The target was an HTH araC/xylS-type domain-containing protein from Mycobacterium, and the sequence used may represent a single domain of it.

Target sequence: MRDGNVFTDVIAANPGANHSVKSLAAQASLSTRQLTRLFQAELGTTPARYVEMVCIDAARAALDAGRSVADTARLAGFGSPGTLRRVFIAHLGVSPKTYRDRFRTAAR

Starting binder sequence: SLSRKEKLIIILVFLKKRIYPILKNEKIFESLSKKNEESKELYKKALKIFEEMMNNPYGVSEERLRELINILKKLFN

The predicted pose of the binder on its target:
């Protein structure tokens, strides 16, 4: 019983493991629907969308600091520059490169 | 059946694993601190509470976990 604490196991055992909604829900003995309801109640959105918003905000910060698009993808947790580009355009309407270069050259 | 606190821990474990490496990254921290001091202090506090949660998840109060949720909302709304 003392060794069966799911939350201790999740936190301690897998710091770099895949943390998809399905994987986390299974570790906590929750359905995917239950986990999504939890996120909606606490954060007003889905788990995937929330993480995406955080990653986009981090990407904007890295680009504002002059980081390359490749570094930005790595630093903001996108896995690749292509993934960053697609999601960034979907959120902001411009590519990461255009975002970085336009604001730096516009001198606002 | 999960308590309110355990539900918050599940949310924060998910977020920690996806965003803590980003938040702890000094390059991103430097970028955020150049924007304003309020964000810098919230960022430091978020990292501190994440570390408290990871070290002793059942010792951290529900109030402290709610504080982390609120900080994350402010930083990344």
């Amino acid at each position: 019983m003392r060794d069966g604490n799911v939350f201790t196991d999740v936190i301690a055992a897998n710091p770099g493991a895949n943390h998809s909604v399905k994987s986390l829900a299974a570790q906590a003995s929750l359905s995917t629907r239950q986990l999504t309801r939890l996120f909606q109640a606490e954060l007003g959105t889905t788990p995937a969308r929330y993480v995406e918003m955080v990653c986009i905000d981090a990407a904007r910060a890295a680009l504002d600091a002059g980081r390359s698009v490749a570094d930005t993808a790595r630093l903001a947790g996108f896995g690749s520059p292509g993934t960053l580009r697609r999601v960034f355009i979907a959120h902001l309407g411009v590519s990461p490169k255009t975002y970085r270069d336009r604001f730096r050259t516009a001198a606002r | 059946s999960l308590s309110r606190k355990e539900k918050l821990i599940i949310i924060l474990v998910f977020l920690k694993k996806r965003i803590y490496p980003i938040l702890k990254n000094e390059k991103i921290f430097e970028s955020l601190s150049k924007k304003n001091e309020e964000s810098k202090e919230l960022y430091k506090k978020a990292l501190k509470i994440f570390e408290e949660m990871m070290n002793n998840p059942y010792g951290v109060s529900e109030e402290r976990l709610r504080e982390l949720i609120n900080i994350l909302k402010k930083l990344f709304n």

All structures and effects on binding described here were computed, and none was tested by experiment.

The first candidate carried the binder swaps Leu15Thr and Leu72Trp. Leu15, in the first helix, had rested against target Phe39 and Tyr50, and Leu72, in the fourth, had formed a backbone hydrogen bond to that tyrosine. The binder was predicted to show a large loss in affinity relative to the starting design. No reliable bound arrangement emerged. Threonine may have covered the aromatic patch poorly, or tryptophan may have crowded it.

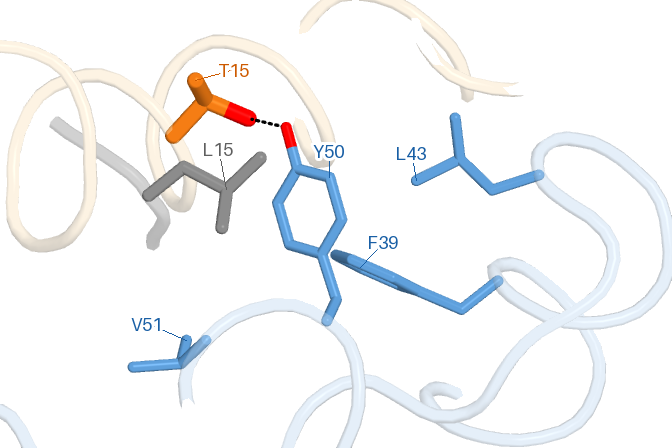
Leu15Thr near target Phe39, Tyr50 and Val51, with the old side chain in gray, the new one in orange and target residues in blue. Each close-up shows one of several predicted models, with close polar atoms joined by dashes; the discussion ignores those that don't recur across predictions.

The next candidate combined Ile22Thr with Glu30Gln. Binder Ile22 had touched target Ala76, whereas Glu30, in the second helix, had no consistent partner. Predicted binding deteriorated sharply, and the binder could not be placed with confidence. The smaller, more polar residue at position 22 was the likelier cause, since it altered an existing nonpolar contact.

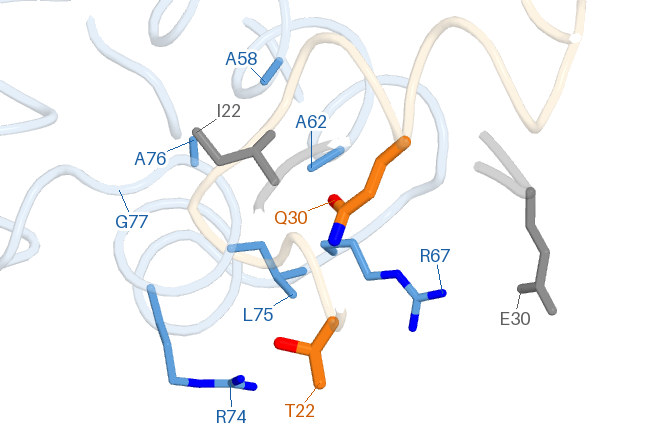
Ile22Thr and Glu30Gln, overlaid on the earlier design's pose, near target Arg67, Leu75 and Ala76.

Ile11Asn and Lys17Leu both altered the first helix. Ile11 had nestled against target Leu38, Phe39 and Glu42, while Lys17 had only grazed target His19. The computed outcome for engagement of the target was a large loss, with no dependable pose. Burying an amide against leucine and phenylalanine is usually costly, which pointed to Asn11 without excluding Leu17.

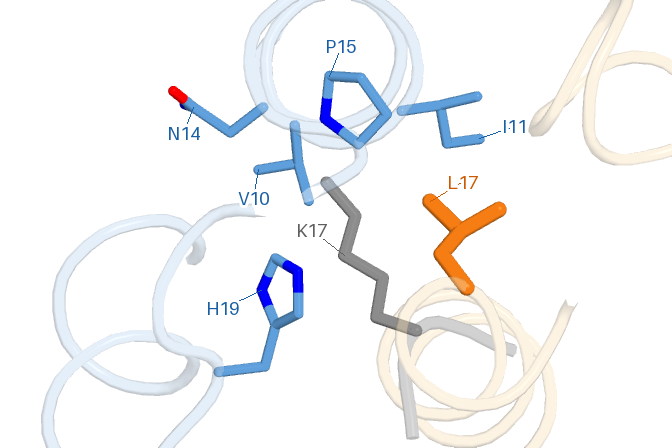
Lys17Leu, overlaid on the earlier design's pose, near target Asn14 and His19.

Lys27Arg was paired with Ile69Tyr. Binder Lys27 had lain against the like-charged target Arg67, and Ile69, in the fourth helix, against target Leu43. The binder was expected to lose much of its affinity, and its position became uncertain. Arginine preserved the unfavorable charge pairing, while tyrosine may have been too bulky beside Leu43.

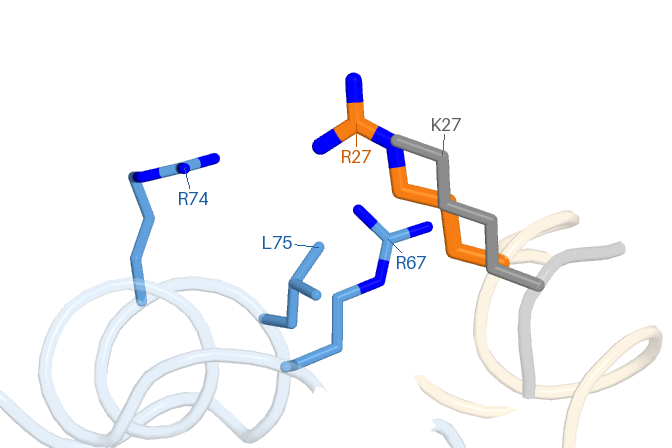
Lys27Arg beside target Arg67, Arg74 and Leu75.

Arg4Ser and Arg18Lys replaced arginines of the first helix, which had respectively formed a salt bridge with target Glu42 and leaned on target Val51. For this variant, modeled binding persisted essentially unchanged. Lys18 still reached Val51, but Ser4 made no steady contact. The salt bridge therefore seemed dispensable, as exposed ion pairs often are. The starting sequence remained the best design so far.

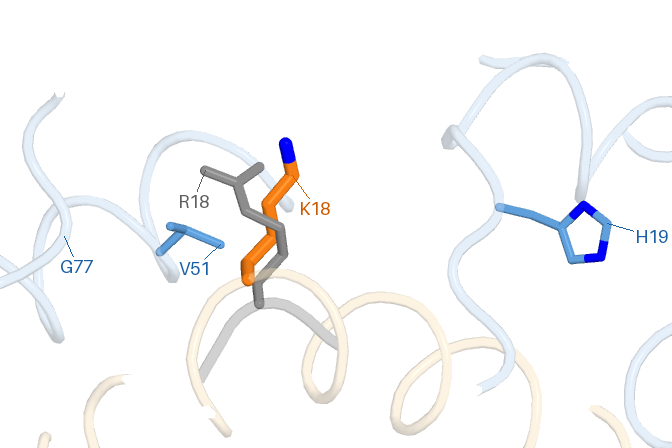
Arg18Lys with target His19, Val51 and Gly77.

Another candidate joined Leu8Asn to Phe14Ile. Binder Leu8 had touched target Glu42, and the Phe14 ring had sat among target Val21, Phe39 and Pro47. The predicted result was a severe loss of engagement, and no trustworthy complex was obtained. Isoleucine probably could not fill the space left by the ring, although asparagine, a poor helix former, may also have contributed.

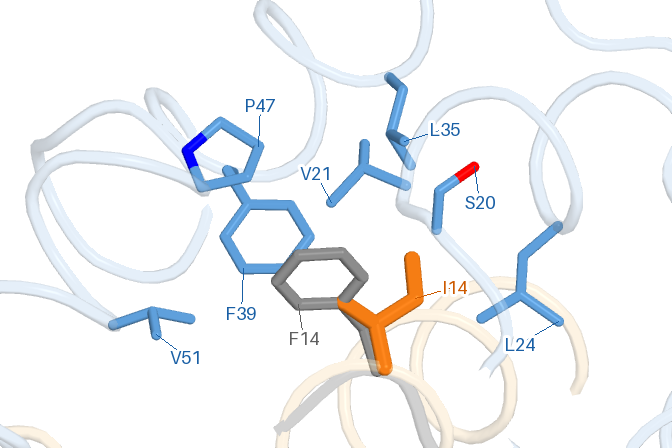
Phe14Ile among target Val21, Phe39, Pro47 and Val51.

Ile11Trp and Lys17Asp changed the binder residues that had lain against target Leu38, Phe39 and Glu42 and brushed target His19, respectively. Computed affinity fell clearly below that of the best design so far. Trp11 contacted target Phe39, Leu43 and Pro47, and Asp17 skimmed target Asn14. Binder Phe14 and Leu15 both lost hold of Phe39, despite new contacts elsewhere from binder Lys7, Leu8 and Leu32. The large indole appeared to have displaced its neighbors, though an effect of Asp17 could not be ruled out.

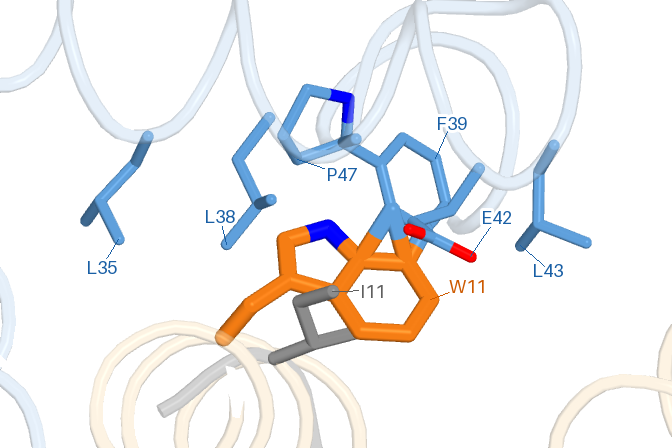
Ile11Trp with target Leu38, Phe39, Leu43 and Pro47.

Ile22Asp was tested with Tyr58Phe. Binder Ile22 had met target Ala76, while Tyr58, in a loop, had made no lasting contact. Binding was predicted to deteriorate greatly, and the model settled on no convincing placement. Together with the threonine variant, this suggested that position 22 needed a nonpolar side chain, although neither swap was tried alone.

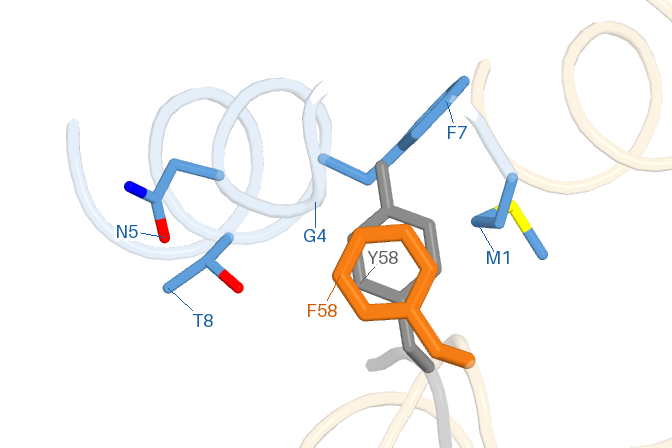
Tyr58Phe with target Met1, Asn5 and Phe7.

Glu6Gln and Lys7Phe lay early in the first helix, where Glu6 had no regular partner and Lys7 had rested on target Leu38. The modeled outcome was a large loss of engagement, leaving the bound geometry unresolved. A rigid ring may have fitted poorly where a flexible lysine had lain, but the contacts offered no firm explanation.

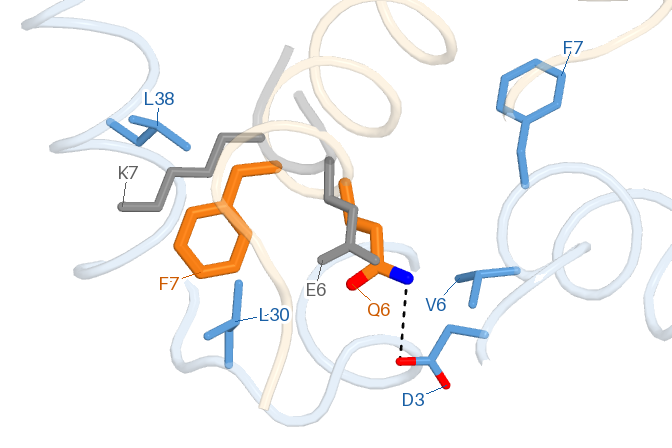
Lys7Phe and Glu6Gln near target Phe7, Leu30 and Leu38.

Arg4Tyr and Asn25Tyr replaced the binder's salt-bridge partner for target Glu42 and a loop residue that had just reached target Leu75. Predicted affinity was on a par with the best design so far. Tyr4 lay against Glu42 and hydrogen-bonded to it, and Tyr25 covered target Ala62 and Leu75. Meanwhile, binder Lys27 moved from target Arg67 to Ala65, and binder Ile28 lost Leu75. Gains and losses plausibly canceled, and the swaps were not retained.

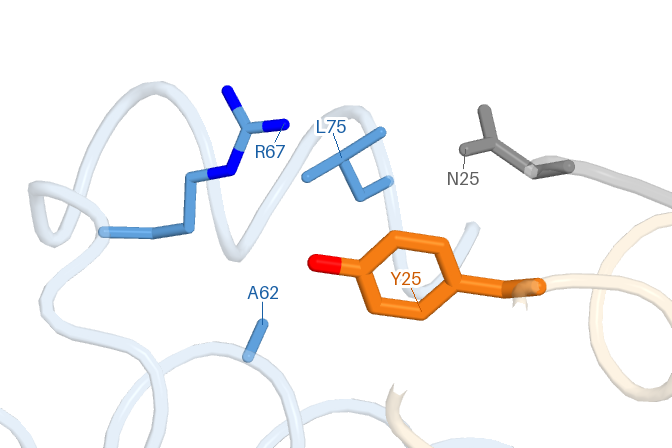
Asn25Tyr with target Ala62, Arg67 and Leu75.

Arg18Gln was combined with Leu32Tyr. Binder Arg18 had leaned on target Val51, and Leu32, in the second helix, had touched target Ala61. For this variant, predicted binding improved greatly. Gln18 kept the Val51 contact, while Tyr32 spread across target Asp57, Ala58 and Ala61, hydrogen-bonding to Asp57 and to the backbone of Ala58. Binder Ile22 also gained target Gly77. Small alanines leave room for a ring and the nearby aspartate suits a hydroxyl, so the tyrosine offered the likelier explanation, though it was not isolated. Both swaps were carried forward in the new best design so far.

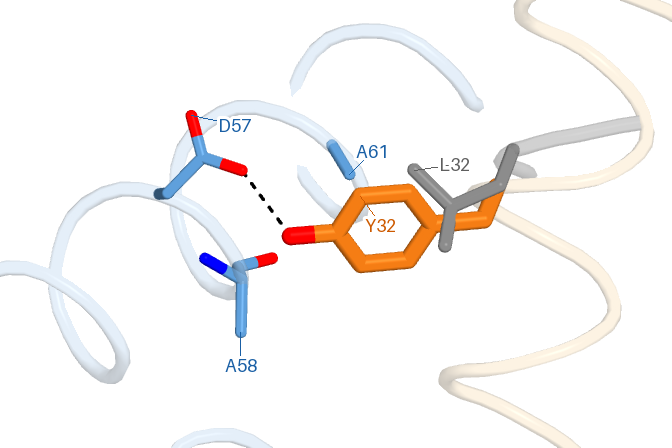
Leu32Tyr against target Asp57, Ala58 and Ala61.

Ile19Met and Ile28Glu were then introduced into that design. Binder Ile19 had contacted target Val51 and Val54, and Ile28 had contacted target Ala58 and Leu75. The computed effect on engagement was a large loss, and no well-defined complex formed in the model. A carboxylate on that nonpolar surface probably cost more than the milder change to methionine.

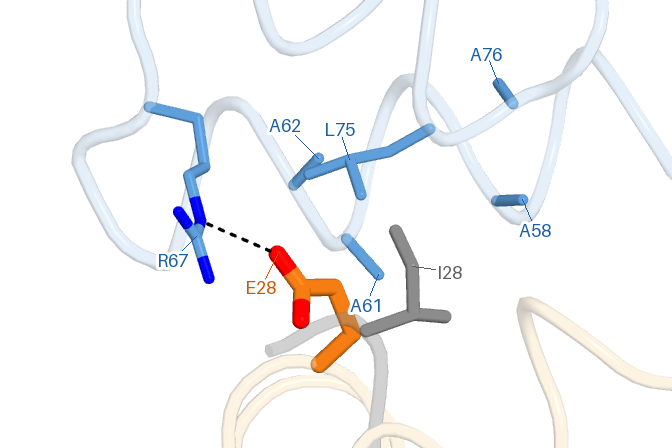
Ile28Glu near target Ala58, Ala61 and Leu75.

Ser31Ala and Lys35Arg both fell in the second helix. Ser31 had touched target Ala61 and hydrogen-bonded to target Arg67, while Lys35 had made only glancing contact with target Asp57. The binder was predicted to show a clear gain in affinity. Ala31 kept the Ala61 contact without the hydrogen bond, and Arg35 formed a salt bridge with Asp57, despite lying near the like-charged target Arg60. The new ion pair, alanine's preference for helices, or both may have been responsible. This candidate became the best design so far and the basis for subsequent swaps.

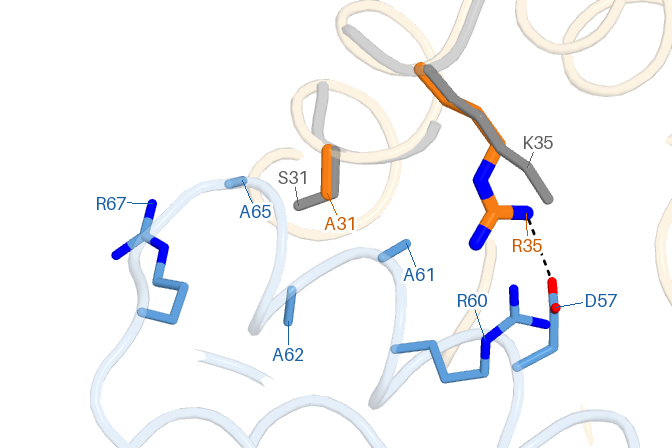
Ser31Ala and Lys35Arg with target Asp57, Arg60, Ala61 and Arg67.

The following candidate carried Ile9Leu and Ile11Val. Binder Ile9 had no stable contact, whereas Ile11 had sat against target Leu38, Phe39 and Glu42. Expected binding stayed about the same, and neither swap was kept. Leu9 brushed target Leu24, and Val11 retained Leu38 and Phe39 but not Glu42. Unlike asparagine or tryptophan, valine was both compact and nonpolar, which apparently sufficed.

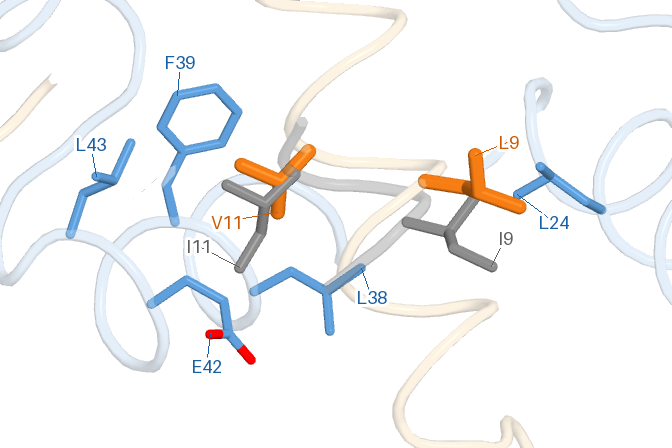
Ile11Val and Ile9Leu with target Leu24, Leu38 and Phe39.

Phe14Tyr accompanied Lys27Glu. Binder Phe14 had contacted target Phe39, Pro47 and Val51, and Lys27 had lain along target Arg67 and Leu75. The modeled outcome was no appreciable change in engagement, so the best design so far stood. Tyr14 held Phe39 and Pro47 but lost Val51, while Glu27 kept its neighbors and formed a salt bridge with Arg67. An aromatic ring seemed adequate at position 14, and the charge reversal either mattered little or was offset by the tyrosine.

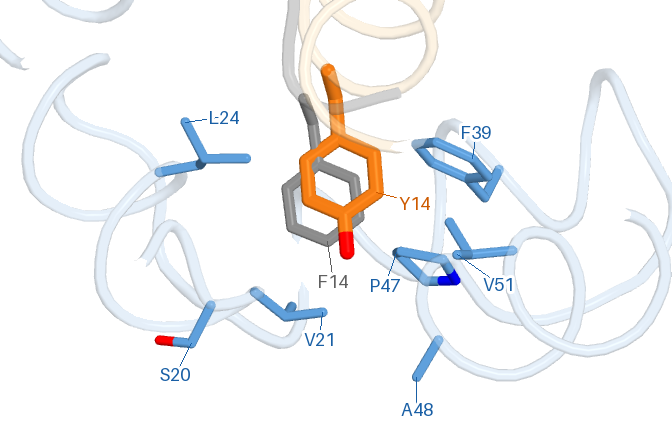
Phe14Tyr among target Phe39, Pro47 and Val51.

Ile9Arg and Val13Glu placed charges in the first helix, where Ile9 had lacked a steady partner and Val13 had touched target Val10. Computed affinity roughly matched that of the best design so far, which was retained. Arg9 found no partner, and Glu13 only grazed target Leu24. Binder Arg4 regained its salt bridge to target Glu42, and binder Ile22 lost target Gly77. Both swapped positions were probably peripheral enough to tolerate charge.

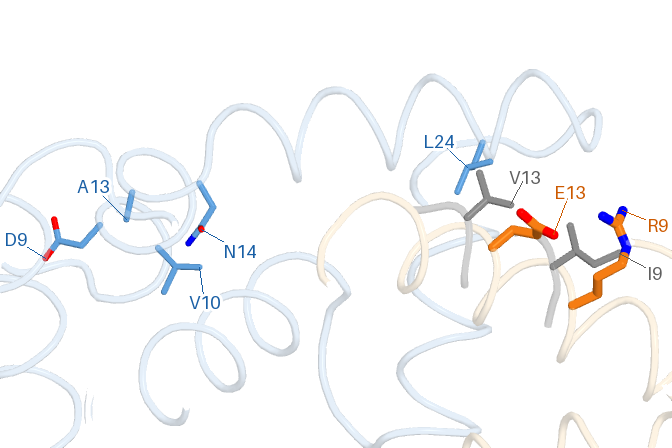
Val13Glu and Ile9Arg near target Val10, Ala13 and Leu24.

Leu2Val was paired with Gln18Glu. Leu2, in the binder's opening loop, had touched target Leu30, and Gln18 had touched target Val51. Binding was predicted to persist much as before, and the swaps were not adopted. Val2 and binder Ile10 both lost Leu30, suggesting that this contact contributed little. Glu18 still met Val51, as arginine, lysine and glutamine had, so the carbon portion of the side chain likely mattered more there than its charge.

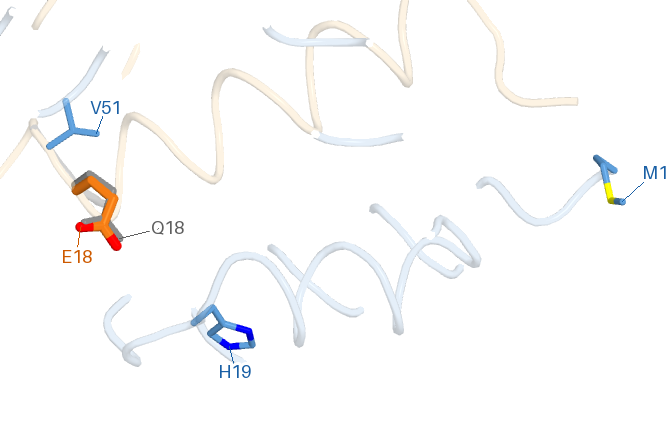
Gln18Glu with target Met1, His19 and Val51.

Lys27Pro was combined with Arg66Tyr. Binder Lys27 had rested against target Arg67 and Leu75, while Arg66, in the fourth helix, had no persistent contact in this design. The computed engagement of the target was about unchanged, and neither swap was kept. Pro27 preserved both contacts without the charge repulsion, and Tyr66 lightly touched target Glu42. Binder Arg4 paired with Glu42, and binder Asn25 contacted Leu75 and hydrogen-bonded to its backbone. These additions did not explain the flat result, unless such peripheral contacts were worth little.

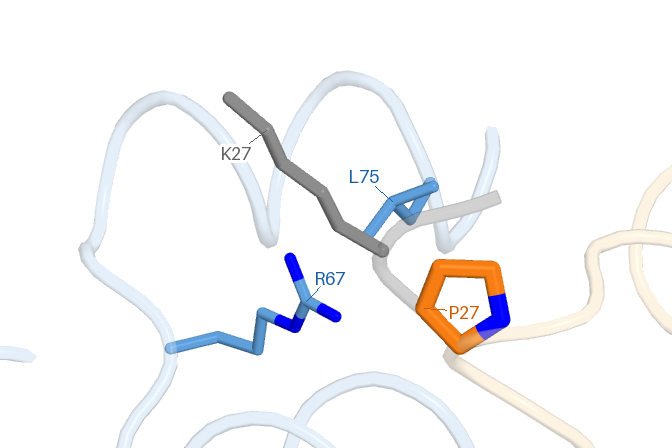
Lys27Pro beside target Arg67 and Leu75.

The best design overall carried Arg18Gln, Ser31Ala, Leu32Tyr and Lys35Arg. It was predicted to bind far better than the starting design, and its interface was modeled with confidence.

Final binder sequence: SLSRKEKLIIILVFLKKQIYPILKNEKIFEAYSKRNEESKELYKKALKIFEEMMNNPYGVSEERLRELINILKKLFN

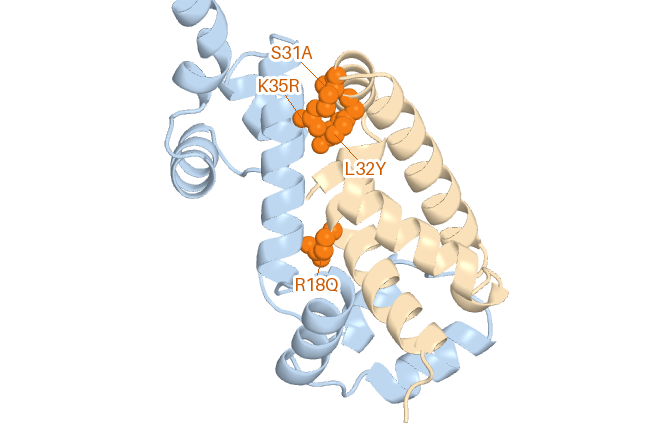
The final complex, with the target in pale blue, the binder in pale orange and the side chains that differ from the start as orange spheres.

Overall, the predictions favored a binder that covered the target's nonpolar surface with closely fitting side chains, although the paired swaps left each residue's role an inference. Around target Leu38, Phe39, Pro47 and Tyr50, they favored isoleucine or valine at binder position 11, an aromatic ring at 14 and leucine at 15. Isoleucines at binder positions 19, 22 and 28 suited target Val54, Ala76 and Leu75, respectively, and binder Ile69 and Leu72 were best left in place by target Leu43 and Tyr50. Both predicted gains involved target Asp57 and the neighboring alanines, where the favored binder offered Tyr32 for packing and hydrogen bonding, Arg35 for a salt bridge and a small Ala31.

Binder positions 2, 4, 9, 13, 18 and 66 accepted substitution, as did position 27 with glutamate or proline, and extra contacts to target Glu42 or Arg67 brought no evident predicted benefit. The changes to avoid, on these predictions, were polar or charged residues at binder positions 11, 15, 22 and 28, removal of the ring at 14, and bulky aromatics at 7, 11, 69 and 72.